The target is the UPF0125 protein F4X98_04180 from Gammaproteobacteria.

Target sequence: MKIELVHTDADGTRTACVDVPVGTTVADAVAVSRFAGKGAAAFAVYGRPVRHDRILEEGDRVELLSELLVDPKDARRMRAVHQGSGKETPMKRGAK

Starting nanobody, numbered sequentially along the chain: QVQLVESGGGLVQAGGSLRLSCAASGFTVSKHSLHWYRQAPGKEREWVAAISRVGGRLHYADSVKGRFTISRDNAKNTVYLQMNSLKPEDTAVYYCNVLFPLTDYSITFYWGQGTQVTVSS

Co-folded model of the target and the binder:
């Protein structure tokens, strides 16, 4: 299936198209594209943030987002989902 | 600390073979997607091959399909790129990288330092 990827940086907007198997996730599609390795990234499909492990559908258009481009409210919500992952400061210091 | 160290590069004649290694530390290779990239002088870095964390699925760029094979050895925590039927246009610095989830909604990549492959006519 064909997936469109879009990345915007200081030099402009770039697109790529990748042909991936059914069942491919957002992160997997990015990883086989020329956009892999663009630092910390988040993803949107049709303007809404999506999980990195979201299963793609034919013709999906994935937008690559840096943490600086993510709405602070959305970024805070995304981090709160991961608070139990072991990235916190010591518990007594209010790692939230 | 996540580290990737590429090795096995060198000078080889066209038609020859070479095996690259990417030794990983600070994480388990079977639990992450790992990739090979290459960058020739004056060109943009290009994706070459990947081994997916999910089901160990293998992916290749069209320019290397049938000639290159990515694999991993979980006991050695190492990913390999077997390169056969090498051509002068395969000359590049080869990089290994790993994809890490940061949150449910974001990822990052860690890169090795690269290993030079030179294919002479």
């Amino acid at each position: 299936m064909k997936i469109e990827l879009v990345h915007t940086d200081a030099d402009g907007t770039r697109t790529a198209c990748v042909d991936v198997p059914v069942g491919t996730t957002v992160a997997d599609a990015v990883a086989v594209s020329r956009f892999a390795g663009k630092g910390a990234a988040a993803f949107a499909v049709y303007g809404r943030p999506v999980r990195h492990d979201r299963i793609l559908e034919e013709g999906d258009r994935v937008e690559l987002l840096s943490e600086l481009l993510v709405d602070p409210k959305d970024a805070r919500r995304m981090r709160a989902v991961h608070q139990g992952s072991g990235k916190e400061t010591p518990m007594k210091r209010g790692a939230k | 600390q996540v580290q990737l160290v590429e090795s096995g590069g060198g000078l080889v004649q066209a038609g020859g073979s070479l095996r690259l290694s990417c030794a990983a530390s600070g994480f388990t290779v079977s639990k992450h997607s790992l990739h090979w990239y290459r960058q020739a002088p004056g060109k943009e870095r290009e994706w070459v091959a990947a081994i997916s964390r999910v089901g160990g699925r293998l992916h290749y760029a069209d320019s290397v399909k049938g000639r290159f094979t990515i694999s991993r050895d979980n006991a050695k925590n190492t990913v390999y790129l077997q390169m056969n039927s090498l051509k002068p246009e395969d000359t590049a610095v080869y990089y290994c990288n790993v994809l890490f989830p940061l949150t449910d909604y974001s990822i990052t990549f860690y890169w090795g330092q690269g290993t030079q492959v030179t294919v002479s006519s």

All structures here come from a model, and all binding effects are predicted from them rather than measured.

## Step 1: Along CDR3

How should a binder with serine in place of Thr103, lysine in place of Tyr105, tyrosine in place of Ile107 and leucine in place of Phe109 rank against the start? About level in predicted binding, so the start remains the current lead.

Originally, Tyr105 lies against target Pro49, Val50, Arg51 and Met78, and Ile107 against target Ala27, Phe43 and His52. The variant cannot be placed reliably, so contacts do not explain the tie.

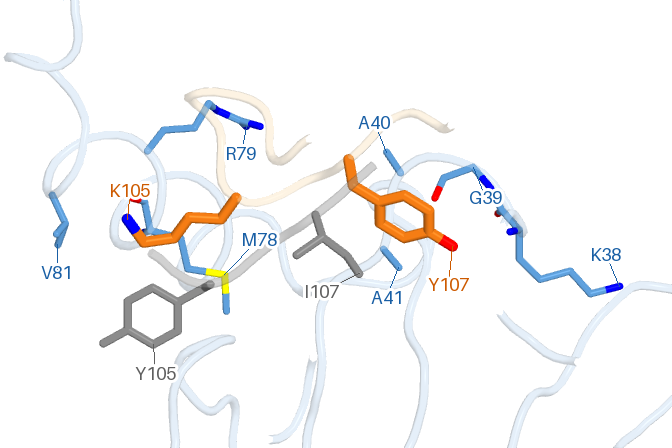
Binder Lys105 and Tyr107 (orange) overlay the old side chains (gray), with target Lys38 to Ala41 and Met78 (blue). Dashes in these pictures mark polar contacts in a single prediction; a bond that most other predictions lack is treated as absent in the text.

## Step 2: His35 and CDR3

Which way does affinity move with serine in place of His35, isoleucine in place of Thr103, threonine in place of Ser106 and tyrosine in place of Thr108? Downward, by prediction.

Of these, only His35 has a substantial contact, with target Ala31. Shortening it may cost that packing, though the new pose is uncertain.

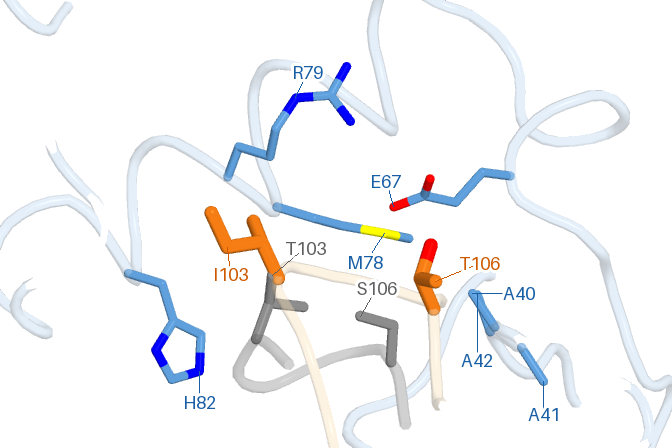
Binder Thr106 and Ile103, overlaid on the earlier pose, with target Ala40 to Ala42 and His82.

## Step 3: Position 53

Would tyrosine in place of Arg53 weaken binding, as a colleague might suspect? No, predicted binding improves, and this becomes the current lead.

The CDR2 arginine only grazes target Asp53. Tyrosine rests against target Asp28, His52 and Asp53 and hydrogen-bonds to that histidine, backbone included, so a ring with a polar tip seems to suit this patch. As the pose shifts, binder Ser52 gains a hydrogen bond to target Asp28.

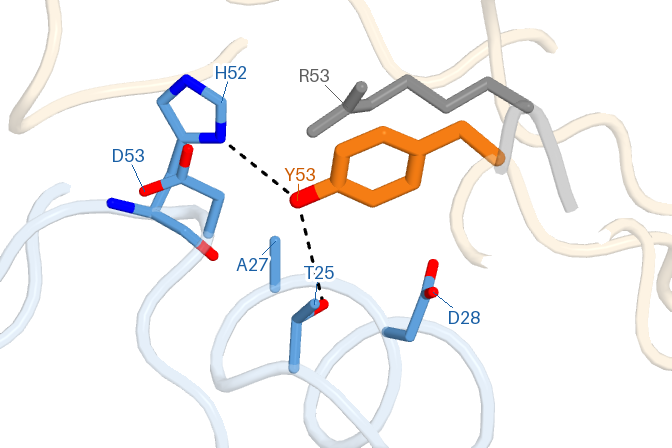
Tyrosine in place of Arg53, with target Asp28, His52 and Asp53.

## Step 4: Position 107

Where does leucine in place of Ile107 rank? Far below the current lead in predicted binding.

The isoleucine fits against target Ala27, Phe43 and His52 while its backbone hydrogen-bonds to that of target Ala41. Leucine yields no dependable pose. It is just as large but branches farther from the backbone, suggesting that shape matters here.

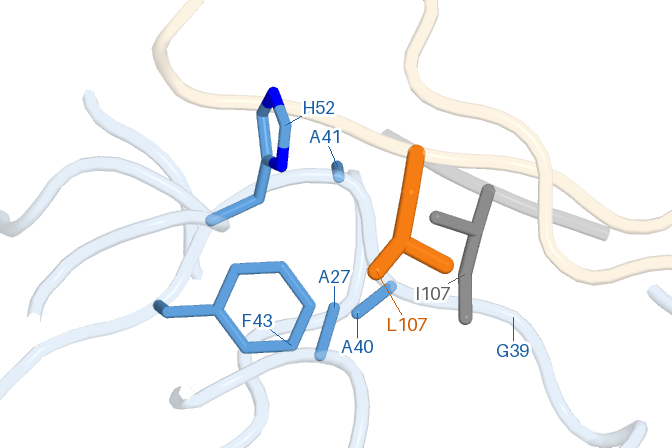
Leucine in place of Ile107, with target Ala27, Ala41, Phe43 and His52.

## Step 5: Position 103

In which direction does tyrosine in place of Thr103 shift affinity? Sharply downward, the model predicts.

Threonine only brushes target His52, and the variant has no settled placement. A bulky ring might disturb CDR3, but the contacts leave the cause open.

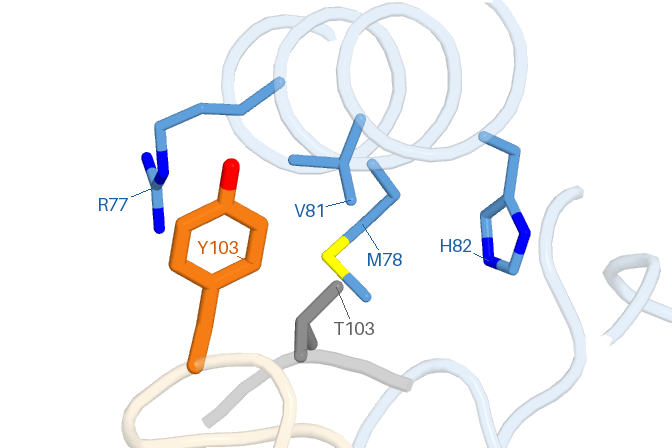
Tyrosine in place of Thr103, with target Met78, Val81 and His82.

## Step 6: CDR2 and CDR3

Is binding poorer with methionine in place of Arg57, isoleucine in place of Leu102 and tyrosine in place of Phe109? No, it is predicted to be far stronger, and all three substitutions carry forward.

Met57 packs against target Gly23, where arginine made a hydrogen bond, and Ile102 settles onto target Ala40. Tyr109 gives up target Ala31 but spans Ala36 to Lys38, a loop whose polar backbone may suit a hydroxyl-bearing ring. In the shifted pose, binder His35 and Leu99 also engage target Asp28. No single substitution can claim the gain.

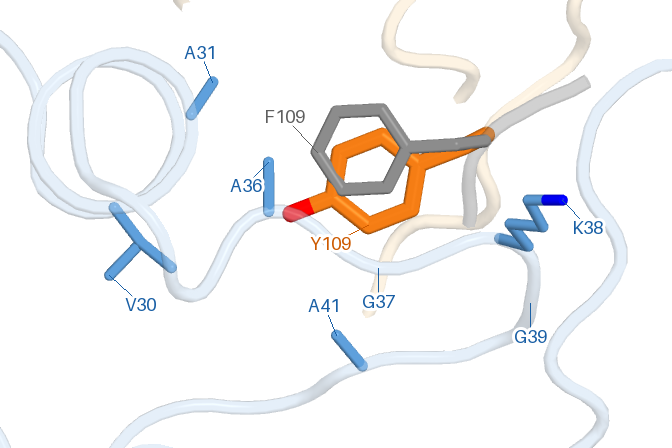
Tyrosine in place of Phe109, with target Ala31 and Ala36 to Gly39.

## Step 7: The middle of CDR3

How would you rank tyrosine in place of Asp104, glutamate in place of Tyr105 and serine in place of Ile107? Far below the current lead, by prediction.

Together they remove the charge that pairs with target Arg51, the ring beside it and the hydrophobic group against target Phe43. Any of these losses could explain why no convincing pose emerges.

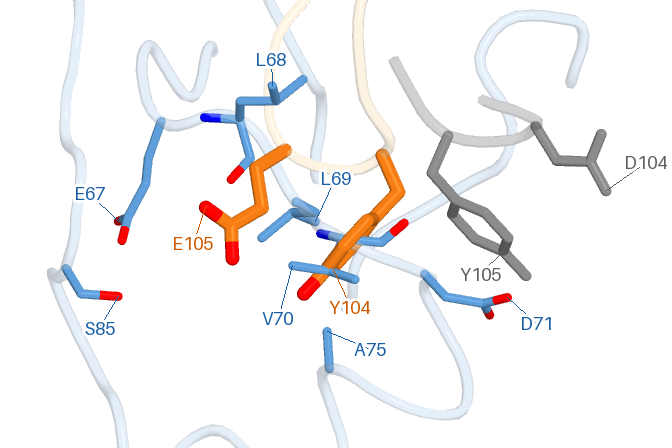
Binder Glu105 and Tyr104, overlaid on the earlier pose, with target Glu67 to Asp71.

## Step 8: Position 32

What does tyrosine in place of His32 do to affinity? Predicted affinity falls steeply.

Neither CDR1 residue touches the target steadily, so the effect looks indirect. The binder shifts, gaining a salt bridge from Glu44 to target Lys38 but losing hydrogen bonds from His35 to target Asp28 and from Arg45 to target Ala36.

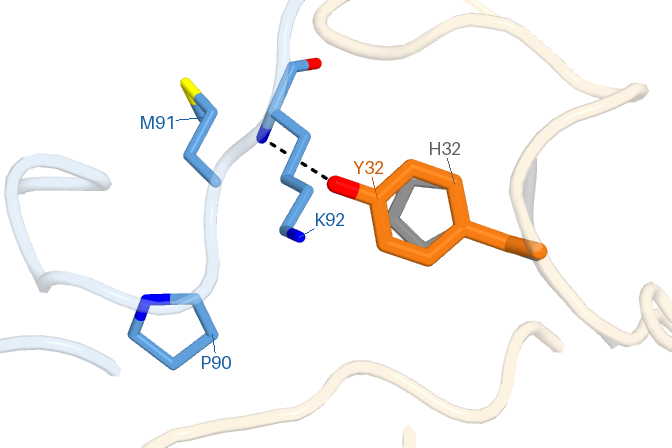
Tyrosine in place of His32, with target Pro90, Met91 and Lys92.

## Step 9: All three loops

Does binding suffer with methionine in place of His35, isoleucine in place of Met57, glutamine in place of Asp104 and alanine in place of Tyr105? Yes, severely, according to the model.

No trustworthy pose results. Methionine cannot reproduce the hydrogen bond to target Asp28, glutamine offers target Arg51 no charge, and alanine covers little of what a ring can; each may contribute.

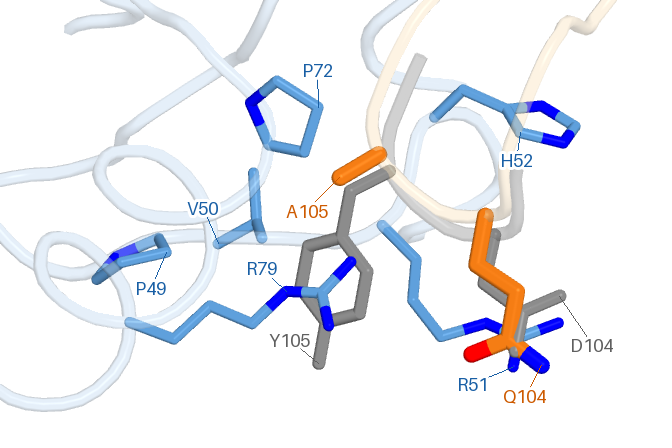
Binder substitutions Ala105 and Gln104, with target Pro49 to His52.

## Step 10: Positions 54, 101 and 109

Where would you place isoleucine in place of Val54, valine in place of Pro101 and arginine in place of Tyr109? Far beneath the current lead in computed binding.

The outgoing residues touch target Thr25, His52 and Ala36 to Lys38, respectively. Arginine may sit poorly near the target's lysine, but without a reliable pose that is conjecture.

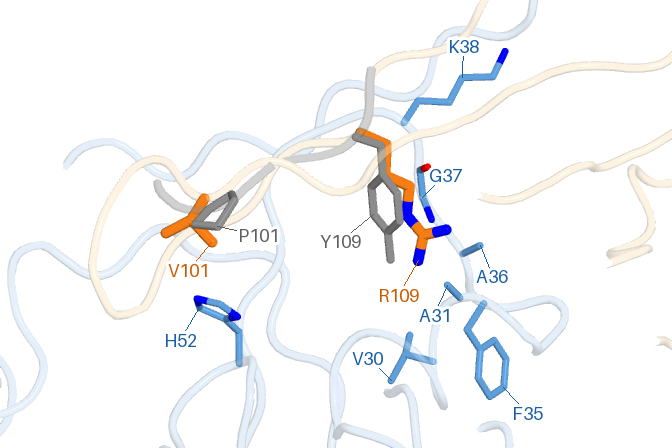
Binder Arg109 and Val101, overlaid on the earlier pose, with target Ala36 to Lys38 and His52.

## Step 11: Ser52 and CDR3

Does affinity rise or fall with phenylalanine in place of Ser52, valine in place of Pro101, isoleucine in place of Ser106 and glutamine in place of Thr108? It is predicted to rise, making this the current lead.

Phe52 trades a hydrogen bond to target Asp28 for packing across target Pro21, Thr24, Asp28 and Val32. Val101 keeps proline's contact with target His52, Ile106 stays peripheral, and Gln108 leans on target Gly39. Burying more surface under the ring plausibly helps, though its share is not isolated.

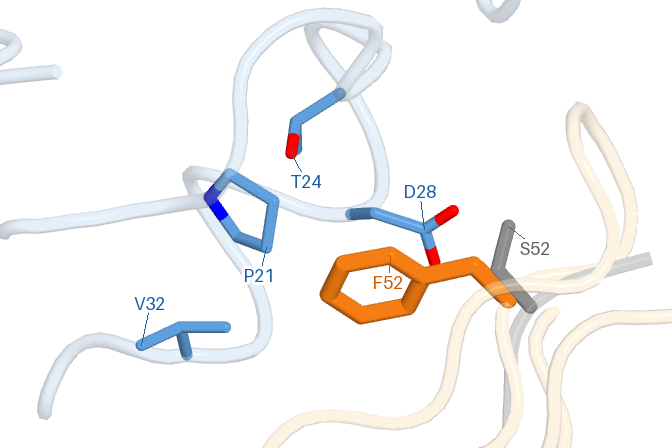
Phenylalanine in place of Ser52, with target Pro21, Thr24, Asp28 and Val32.

## Step 12: Ser33 and CDR3

A colleague expects weaker binding from arginine in place of Ser33 and leucine in place of both Phe100 and Val101; do you agree? The prediction does, by a wide margin.

Arg33 turns a hydrogen bond with target Asp28 into a salt bridge, while the leucines' contacts change little. But the pose moves: His35 loses its bond to that aspartate, and Phe52 leaves target Pro21 and Thr24. The losses apparently outweigh the new charge pairing.

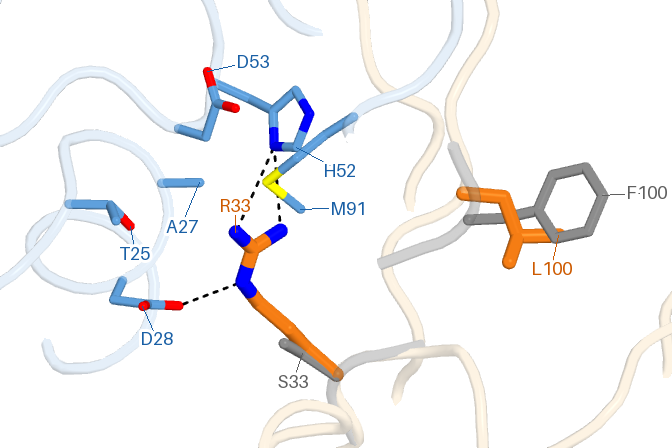
Binder substitutions Arg33 and Leu100, with target Asp28 and His52.

## Step 13: Positions 102, 108 and 109

How does a variant with leucine in place of Ile102, threonine in place of Gln108 and phenylalanine in place of Tyr109 compare? Its predicted binding falls below the current lead's.

Thr108 gains a hydrogen bond to target Gly39, but position 109 loses its backbone pairing with that glycine and its packing against target Gly37, Lys38 and Ala41. Binder His35 and Leu99 also release target Asp28. This partly mirrors step 6, hinting at the tyrosine's value.

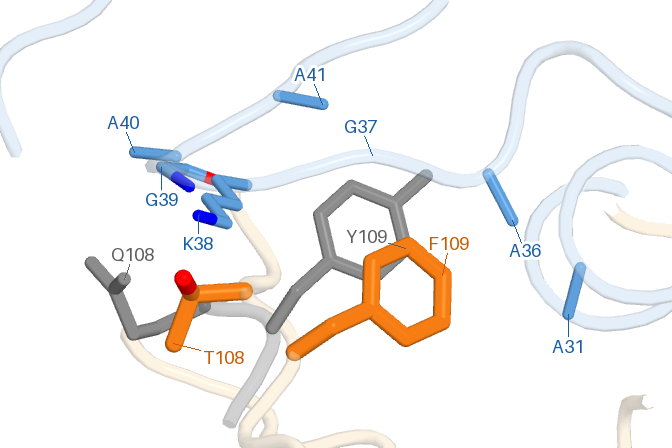
Binder substitutions Phe109 and Thr108, with target Ala36 to Ala41.

## Step 14: Across the CDRs

Which way does affinity go with histidine in place of Ser33, threonine in place of Phe52, valine in place of Met57 and isoleucine in place of Tyr105? A long way down, by prediction.

The new contacts are unresolved. Short, branched side chains probably cannot cover target Pro21 as Phe52 and Met57 do, or target Val50 and Arg51 as Tyr105 does.

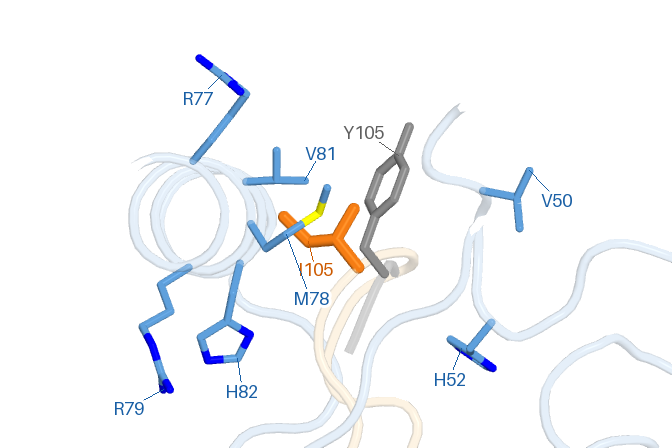
Binder Ile105, overlaid on the earlier pose, with target Val50, His52 and Met78.

## Step 15: Positions 100, 106 and 109

What rank suits methionine in place of Phe100, proline in place of Ile106 and serine in place of Tyr109? Far below the current lead in modelled binding.

No clear pose emerges. Serine likely forfeits the ring's packing along target Ala36 to Lys38, and proline may distort the neighbouring backbone pairing with target Ala41.

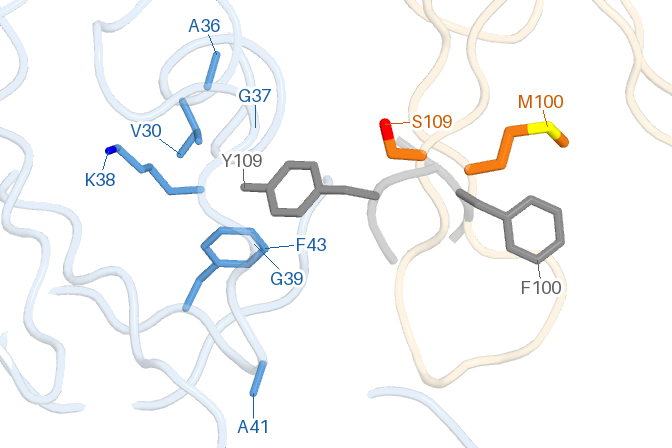
Binder substitutions Ser109 and Met100, with target Ala36 to Gly39.

## Step 16: Thr103

Is serine in place of Thr103 a setback? No, predicted binding is comparable, and the current lead keeps its threonine.

Both residues merely skim target His52, so the methyl group appears dispensable, even though step 5 disfavors a large ring here.

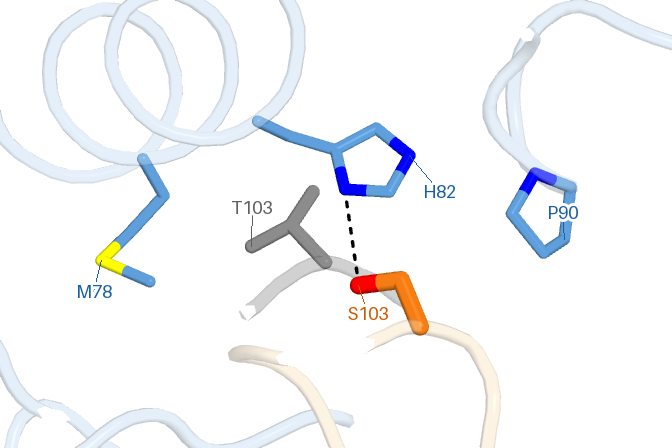
Serine in place of Thr103, with target Met78, His82 and Pro90.

## Step 17: CDR1 and CDR3

Where does affinity head with asparagine in place of Ser33, isoleucine in place of His35, arginine in place of Leu99 and alanine in place of Ile107? Steeply downward, the model says.

Ser33 and His35 both hydrogen-bond to target Asp28, Leu99 covers target Ala27 and Ala31, and Ile107 meets target Phe43. The variant cannot be positioned confidently, perhaps because polar and hydrophobic anchors are disturbed together.

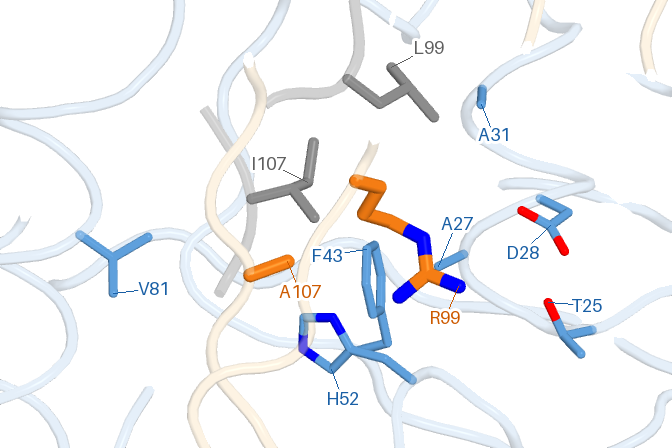
Binder substitutions Ala107 and Arg99, with target Ala27, Asp28, Ala31 and Phe43.

## Step 18: Three amides

Should we expect poorer binding with asparagine in place of both His59 and Leu99, and glutamine in place of Asp104? Yes, far poorer, by prediction.

Asn59 loses the hydrogen bond to target Asp19's backbone, and Asn99 scarcely reaches target Ala27 and Ala31. Gln104 keeps its backbone bond with target His52 but lacks the salt bridge to target Arg51. The penalty may be shared.

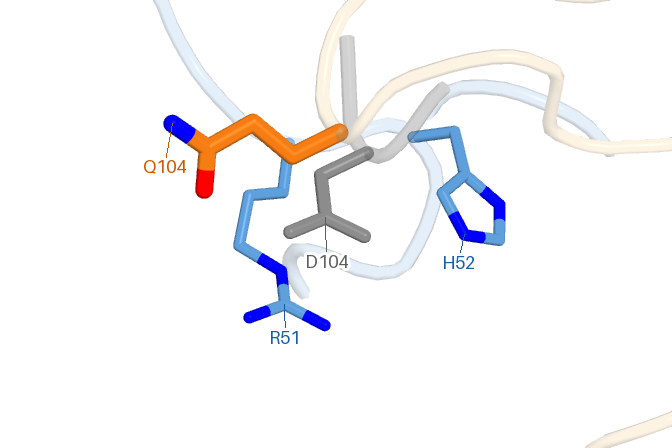
Glutamine in place of Asp104, with target Arg51 and His52.

## Step 19: Gly26 and CDR3

How do alanine in place of Gly26, glutamate in place of Ile102 and histidine in place of Tyr105 rank together? Far below the current lead in predicted binding.

Positions 26 and 102 make no lasting contact before or after. His105 meets target Ala42 instead of Val50 and Arg51, and binder Ile107 loses its backbone bond to target Ala41, suggesting that CDR3 slips out of alignment.

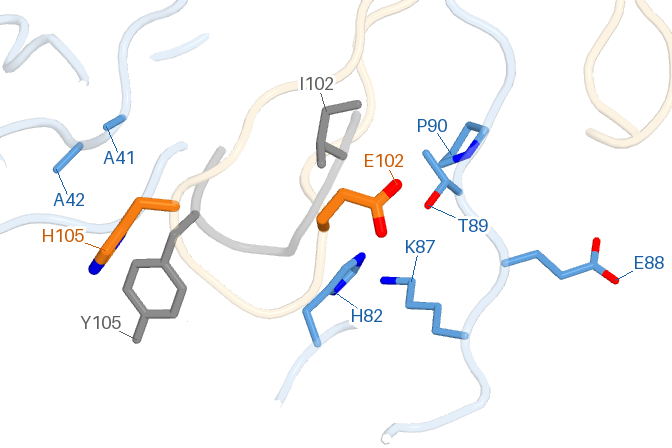
Binder substitutions His105 and Glu102, with target Ala41, Ala42 and His82.

## What the predictions favor

Which design comes out best? The one from step 11, predicted to bind far better than the start, with Phe52, Tyr53, Met57, Val101, Ile102, Ile106, Gln108 and Tyr109 carried forward.

Final sequence: QVQLVESGGGLVQAGGSLRLSCAASGFTVSKHSLHWYRQAPGKEREWVAAIFYVGGMLHYADSVKGRFTISRDNAKNTVYLQMNSLKPEDTAVYYCNVLFVITDYIIQYYWGQGTQVTVSS

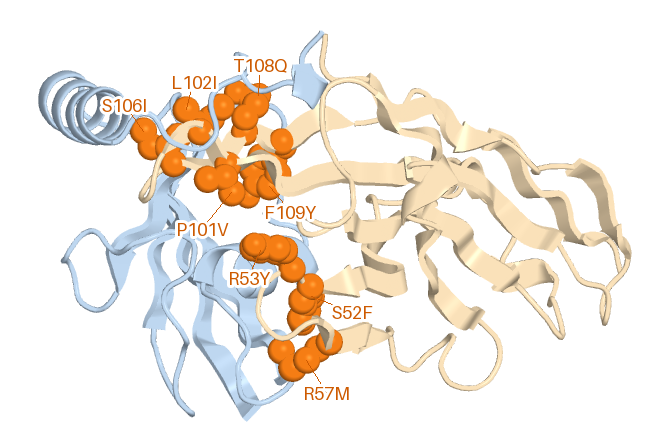
The final complex, with the target pale blue, the binder pale orange and the substituted side chains as orange spheres.

The predictions favor a CDR3 whose backbone pairs with target His52, Ala41 and Gly39 through binder positions 104, 107 and 109. The preferred side chains appear to be an acid at 104 for target Arg51, isoleucine at 107 against target Phe43, and tyrosines at 105 and 109 to cover the target's loops.

Around target Asp28, they favor the binder's hydrogen-bond donors Ser33 and His35 beside hydrophobic Leu99. In CDR2 they favor tyrosine over arginine at 53, with Phe52, Met57 and His59 covering target Pro21. Most of these preferences are inferred from grouped substitutions.

The clearest things to avoid, each tested alone, are leucine at 107 and tyrosine at 32 or 103. More tentatively, the predictions disfavor shrinking the interface rings or gaining a salt bridge at the expense of established packing and hydrogen bonds.